# Designing a minibinder for a Sphingomonas hemerythrin domain

Our target is a hemerythrin domain-containing protein from Sphingomonas.

Target sequence: MQSFEDLLHDHSAIFAVVRELVREIDDGAGARALSARLGQLDSLLTPHLAIEDEQIYPLLLASGDAGQRIMAEEAINAYASVARDWRVFVATWHEPAIAADRTGFVTGLQALLDTLQQRVKAENEILYPMALRGAHIRLRAA

Starting binder: YTREQLEAILRYLQSFVEFFEREIRRLEEKERRRRERGGEGGEEERIDDETGLFLLEWMREVIKRRIRAVKRKLA

Modelled complex:
Amino acid sequence: MQSFEDLLHDHSAIFAVVRELVREIDDGAGARALSARLGQLDSLLTPHLAIEDEQIYPLLLASGDAGQRIMAEEAINAYASVARDWRVFVATWHEPAIAADRTGFVTGLQALLDTLQQRVKAENEILYPMALRGAHIRLRAA
Amino acid sequence: YTREQLEAILRYLQSFVEFFEREIRRLEEKERRRRERGGEGGEEERIDDETGLFLLEWMREVIKRRIRAVKRKLA
């Protein structure tokens, strides 16, 4: 069973890597360095999104409480494609692609990171607390 | 959201705050009973309970802010 504490830690670890990637982009790092950092980010983000999409969100959507369903449906539907869009992005932006079109890479990355940040905020502030109340996650790590 | 949806959301959020307040009281009572025993035992459990209390209090305050926002939309 997942814990609220571990899920928040995952968010912190993910955004630490995001900050490094953004700084490297701003510093003019080459495509090899950006590709390596994107891979590091993927290693954290893909499994985290899979846990949420497969193990947590379906339980929130199945709630008997109308207020919970209304809020959960809006938030989860807004972010339902993030894992697929991320997978497509990572598959598209291998090192030669980044080297060939840095501007396209940065523009696409910015759009995905903006959506990811919105998803994480909703999770921290309401969706994870809902999961905790429903006993779908624990408060503390085991 | 429709007005009817906002009312359902408000009812849920209010029960949500009550849930976290009950959990906070349970941890506070657990600590009170520990002090009545002279503070013996369970230092790791005490630190875990303090972290849990901080998280519950944070969540309660975030939900209270949402309640105020929903009430403003219903006004």

Every structure and binding outcome here is computed rather than measured.

## The first helix, opposite target Ile70 and Met71

We begin with two swaps in the binder, Ile9 to Leu and Ser15 to Ile. Ile9 rests against target Ile70 and Met71, while Ser15 hydrogen-bonds to target Arg133. The pair is predicted to weaken binding greatly. No reliable bound structure emerges, and we cannot tell which swap is responsible. The starting design remains the current lead.

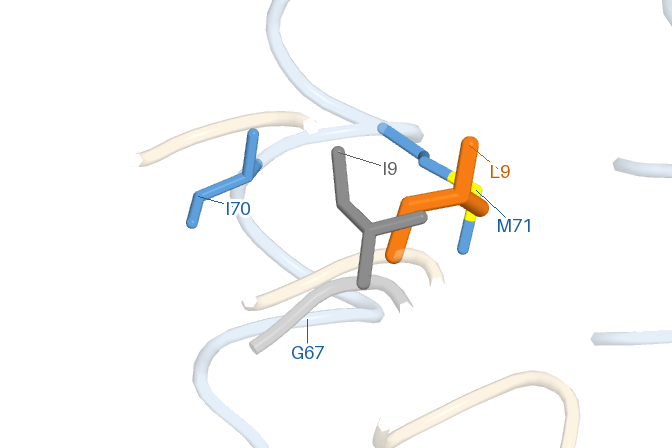
Ile9 to Leu, overlaid on the earlier pose near target Gly67, Ile70 and Met71, with the old side chain gray, the new one orange and target residues blue. In every panel, a dashed line is a polar contact in that particular model; the text counts only contacts that most of the models share.

Now take Ile9 to Met with Asp48 to Arg. Asp48, on the second helix, forms a salt bridge and a backbone hydrogen bond with target Arg140. Expected affinity hardly moves. Met9 keeps both hydrophobic partners, and Arg48 lies against target Arg140 and Ala141, suggesting that the salt bridge is dispensable.

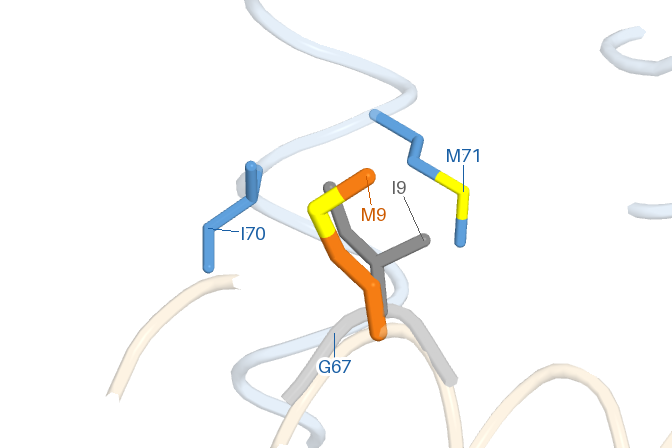
Ile9 to Met, beside target Gly67, Ile70 and Met71.

What about Ala8 to Phe? The alanine only grazes target Ala66, Gly67 and Ile70. This swap is expected to reduce affinity sharply. The mutant cannot be placed with confidence, perhaps because a ring has no room here.

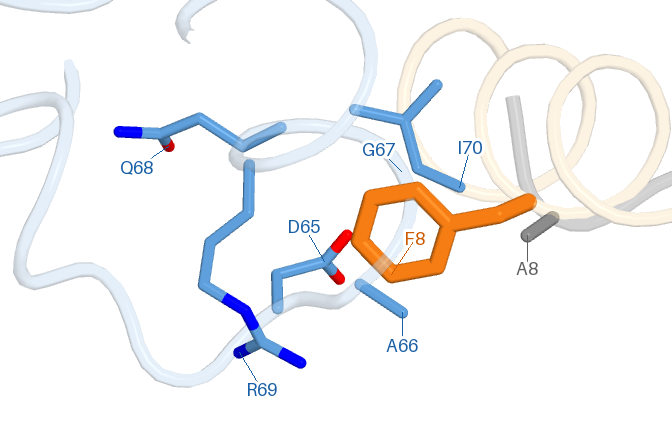
Ala8 to Phe, overlaid on the earlier pose beside target residues Asp65 through Ile70.

Next come Tyr12 to Leu and Phe19 to Asp. Tyr12 nestles among target Asp65, Gly67, Gln68, Met71 and Met130, hydrogen-bonding to Gln68, and Phe19 leans on target Arg133. Predicted binding weakens greatly. We have no dependable complex to inspect, though losing two aromatic rings plausibly removes much of the packing.

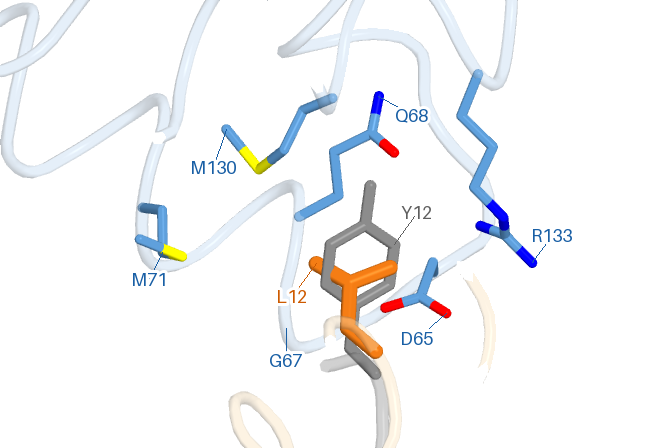
Tyr12 to Leu, among target Asp65, Gly67, Gln68, Met71, Met130 and Arg133.

## Around target Ile126 and Met130

On the second helix, Arg66 touches target Ile126. Changing Arg66 to Trp is predicted to weaken binding. The tryptophan meets target Met71 instead, while binder Tyr12 loses that methionine and binder Leu55 loses target Phe4. The bulky ring may be disrupting existing packing.

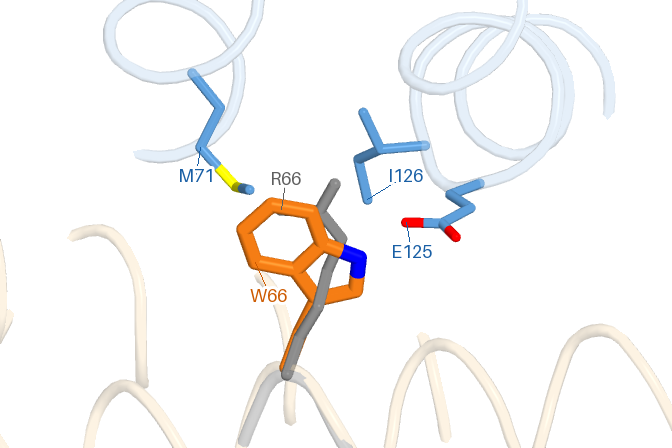
Arg66 to Trp, with target Met71, Glu125 and Ile126.

Here is Tyr12 to Leu alone, in the niche around target Gln68. It is expected to reduce affinity by a wide margin. Leucine still reaches target Gly67, Gln68 and Met130, but loses Asp65, Met71 and the hydrogen bond, and binder Leu13 also slips off Met71. The site seems to need tyrosine's combination of reach, flat surface and polar tip.

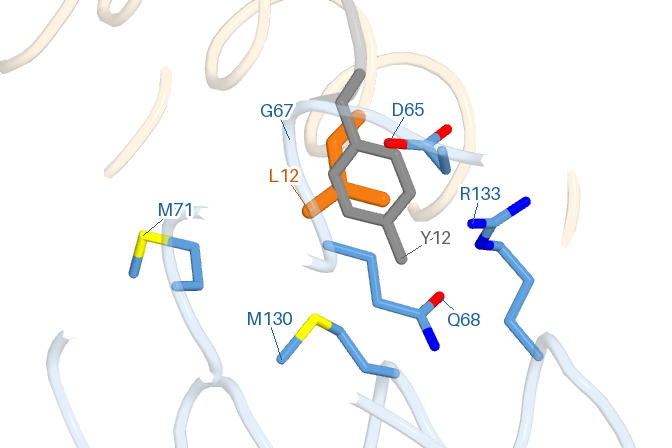
Tyr12 to Leu, near target Gln68, Met71 and Met130.

Suppose we combine Tyr12 to Gln with Ser15 to Trp, changing the hydrogen-bond partners of target Gln68 and Arg133. The prediction is much weaker binding, with no settled arrangement on the target. Glutamine may be a poor substitute for the ring, or tryptophan may crowd the serine's position.

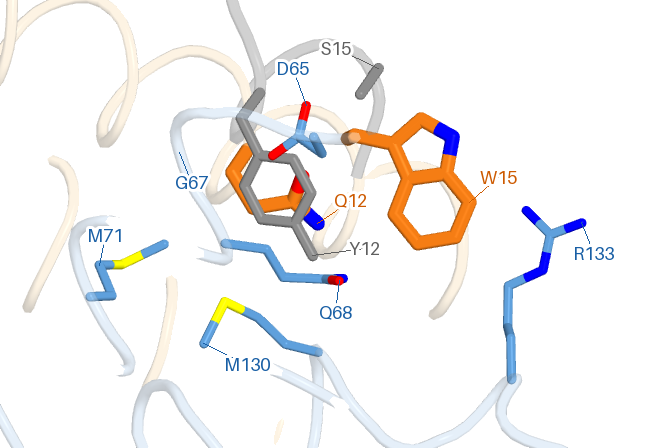
Tyr12 to Gln and Ser15 to Trp, near target Gln68, Met71, Met130 and Arg133.

## The second helix, opposite target Phe4 and Glu125

This mutant carries Tyr1 to Val and Leu55 to Val. Tyr1 touches target Ile70 and hydrogen-bonds to target Glu74, while Leu55 contacts target Phe4 and Leu139. Together the swaps are expected to reduce affinity. Val55 keeps both partners, but Val1 has no lasting contact. That hints at position 1, although the shorter side chain at 55 could also matter.

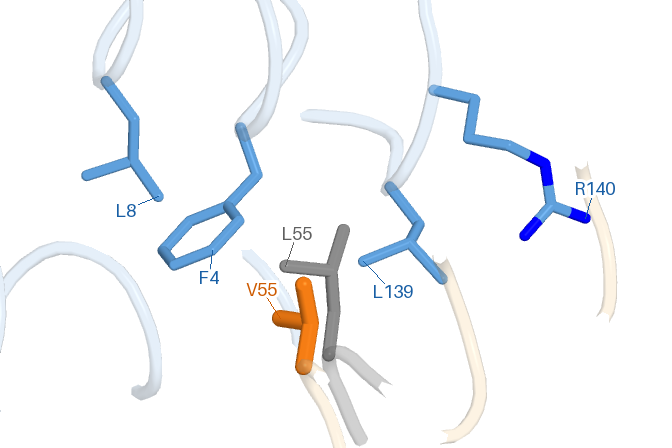
Leu55 to Val, with target Phe4, Leu8, Leu139 and Arg140.

Leu55 to Ala, by itself, trims the side chain facing that same hydrophobic patch. Binding is predicted to weaken. Alanine retains target Phe4 but loses Leu139, and binder Asp48 gives up its backbone hydrogen bond. A methyl group is probably too small to cover the patch.

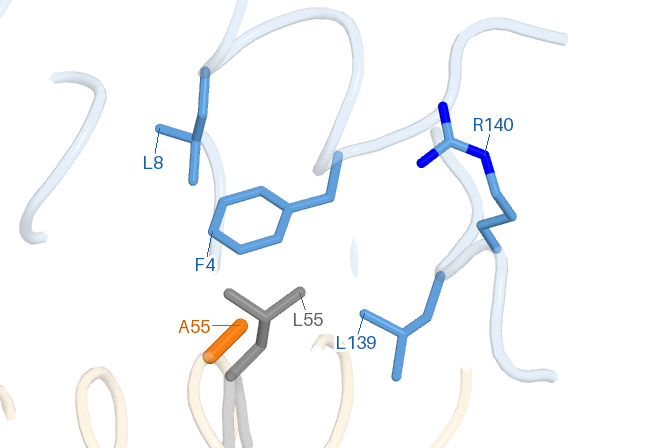
Leu55 to Ala, facing target Phe4, Leu8, Leu139 and Arg140.

Further along, Val62 sits against target Glu125. With Val62 to Tyr, expected affinity stays about level. The tyrosine adds a hydrogen bond to Glu125, but nearby contacts shift: binder Leu55 trades target Leu139 for Leu8, and binder Asp48 loses its backbone hydrogen bond. Gains and losses may cancel.

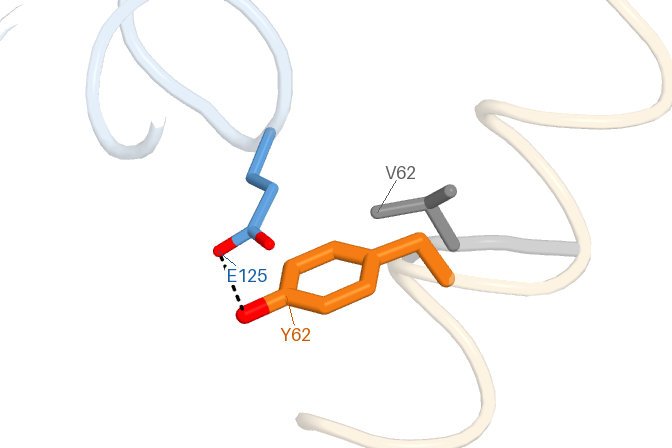
Val62 to Tyr, beside target Glu125.

## The binder's amino-terminal end

We return to the light contact with target Ala66, Gly67 and Ile70 for Ala8 to Glu. This is predicted to weaken binding severely. Glutamate presses against Ala66 and Ile70, while binder Leu13 loses target Met71 and binder Asp48 loses its backbone hydrogen bond. Since phenylalanine fares similarly, size is the likely problem.

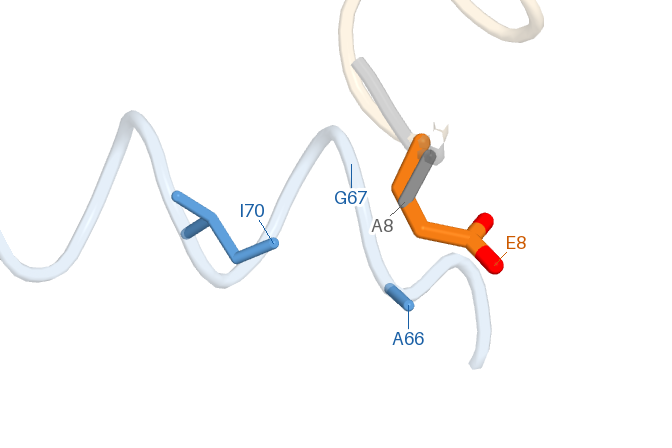
Ala8 to Glu, with target Ala66, Gly67 and Ile70.

Tyr1 to Lys replaces the ring lying against target Ile70 and Glu74. Predicted binding is essentially unchanged. Lysine forms a salt bridge with Glu74, which may compensate for the lost packing and hydrogen bond.

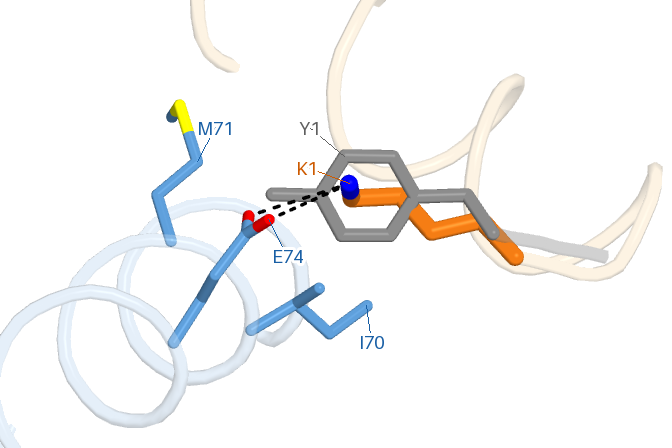
Tyr1 to Lys, near target Ile70, Met71 and Glu74.

## The target's carboxy-terminal tail

Consider Asp48 to Gln with Asp49 to Ile. Asp48 pairs with target Arg140, and Asp49 has no consistent partner on the target. These swaps are expected to enhance affinity, so the mutant becomes the current lead and both carry forward.

Gln48 rests on target Arg140 and Ala141, and Ile49 just brushes Ala141. Binder Leu27 also reaches that alanine, binder Lys30 hydrogen-bonds to its backbone, and binder Leu55 exchanges target Leu139 for Glu5. Removing two negative charges may help the tail settle against the binder, but we cannot credit either swap alone.

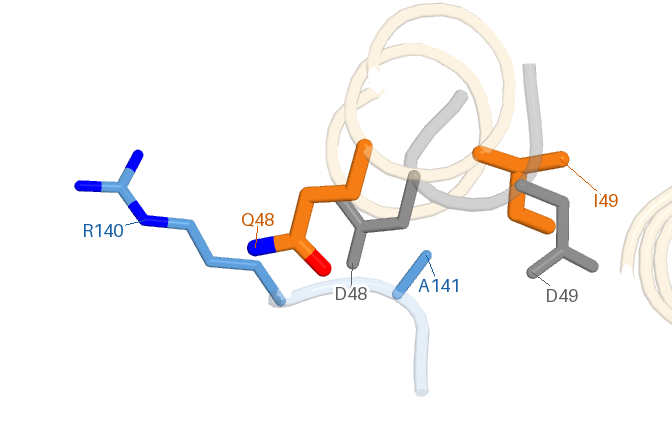
Asp48 to Gln and Asp49 to Ile, beside target Arg140 and Ala141.

## Along the first helix

On this new background, Tyr12 to Asp changes the residue that spans target Asp65, Gln68 and the two methionines. The swap is predicted to weaken binding drastically, and no trustworthy complex results. Like leucine and glutamine, aspartate lacks the ring, and its charge may also repel target Asp65.

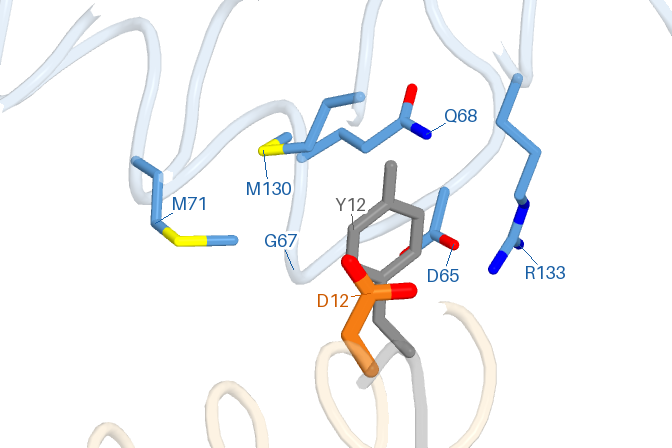
Tyr12 to Asp, among target Asp65, Gln68, Met71 and Met130.

Now we pair Ile9 to Ala with Lys30 to Arg. Ile9 covers target Ile70 and Met71, and Lys30 bonds to the backbone of target Ala141. Expected affinity falls steeply. Arg30 preserves that bond, but Ala9 loses Ile70, and binder Leu27 loses Ala141. Reduced hydrophobic packing is a reasonable explanation, though the two swaps are not separated.

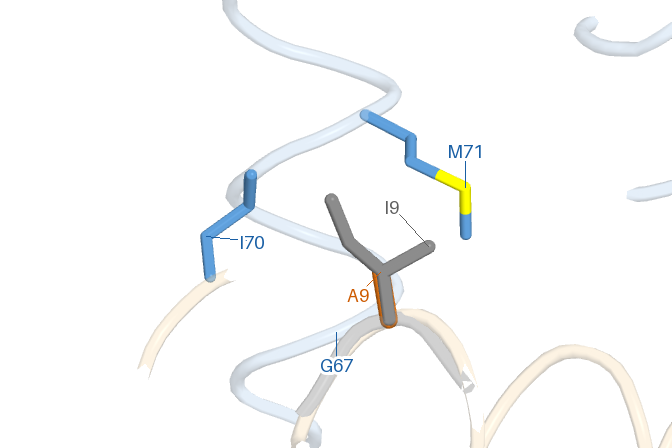
Ile9 to Ala, with target Gly67, Ile70 and Met71.

Another mutant joins Tyr1 to Ile with Phe19 to Arg. Tyr1 contacts target Ile70 and Glu74, and in the current lead Phe19 touches target Leu132 and Arg133. The combination is predicted to weaken binding greatly. Its position on the target is uncertain, so repulsion between Arg19 and target Arg133 is only a hypothesis.

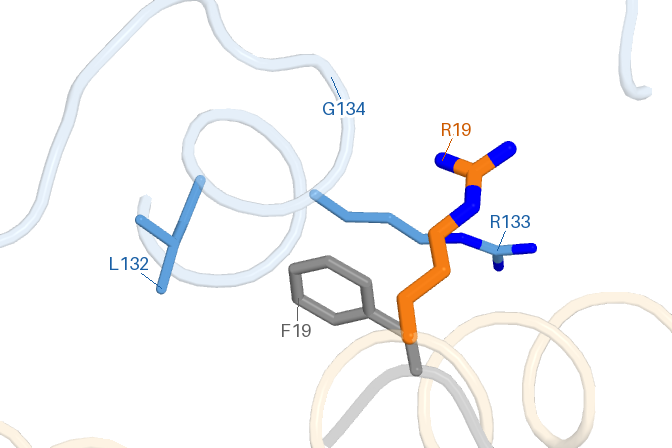
Phe19 to Arg, overlaid on the earlier pose near target Leu132, Arg133 and Gly134.

## Beside target Glu5 and Arg133

Thr51, on the second helix, only skims target Glu5. Thr51 to Tyr leaves expected affinity much as it is, and the swap is not kept. The ring settles against Glu5, and binder Lys30 gains a hydrogen bond to the backbone of target Ala142. These contacts do not explain the lack of benefit.

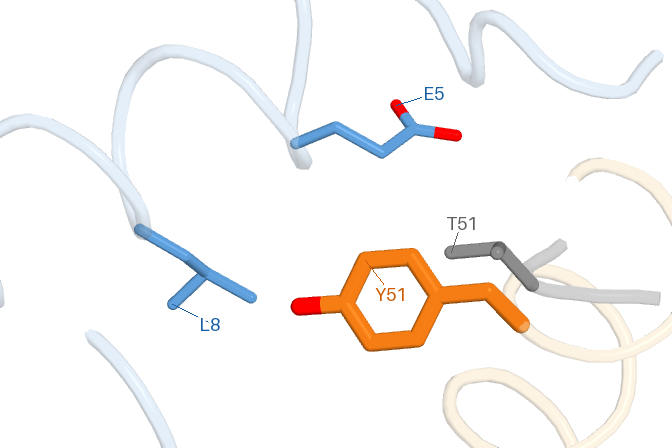
Thr51 to Tyr, near target Glu5 and Leu8.

Phe19 to Trp changes the ring lying across target Leu132 and Arg133. This swap is predicted to strengthen binding, and it joins the current lead. Tryptophan keeps the same partners, and its broader face probably covers the leucine and arginine more fully. The gain comes even though binder Arg22 now sits near the similarly charged target Arg133.

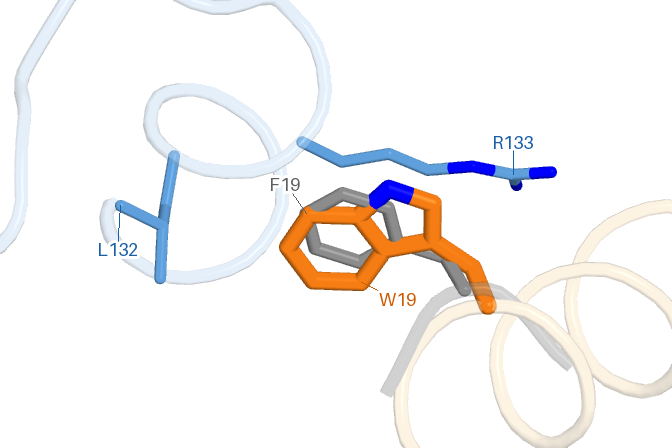
Phe19 to Trp, against target Leu132 and Arg133.

## The interface as a whole

The best design overall carries Phe19 to Trp, Asp48 to Gln and Asp49 to Ile. Together they are predicted to strengthen binding greatly over the start.

Final binder: YTREQLEAILRYLQSFVEWFEREIRRLEEKERRRRERGGEGGEEERIQIETGLFLLEWMREVIKRRIRAVKRKLA

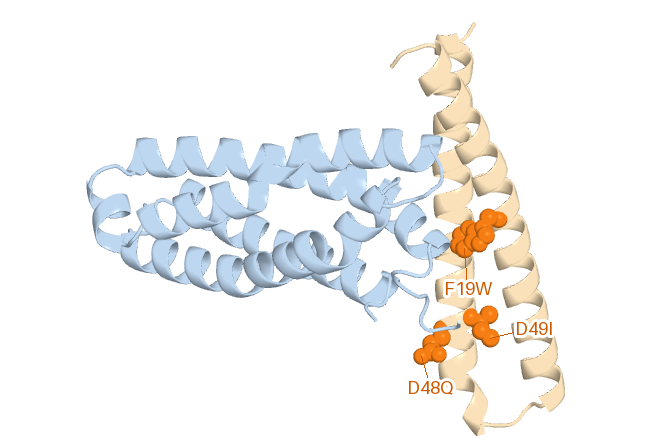
The final complex, with the target pale blue, the binder pale orange and side chains that differ from the start shown as orange spheres.

So what does this target want? On the binder's first helix, the predictions favor tyrosine at 12, against target Gln68, Met71 and Met130, and a broad aromatic at 19, over target Leu132 and Arg133. They also favor a small residue at 8 and, less certainly, isoleucine or methionine at 9.

On the second helix, they prefer leucine to alanine at 55 and arginine to tryptophan at 66. Near the target's tail, the neutral pair Gln48 and Ile49 does better than two aspartates. Binder Phe16 and Met59 pack around target Pro129, but no swap tests them. There is some latitude at the edges, where lysine at 1 and tyrosine at 51 or 62 make little difference.

The predictions argue most clearly against enlarging position 8 or removing the ring at 12. Charge at 19 and bulk at 15 also look unfavorable, although we see those only alongside other swaps.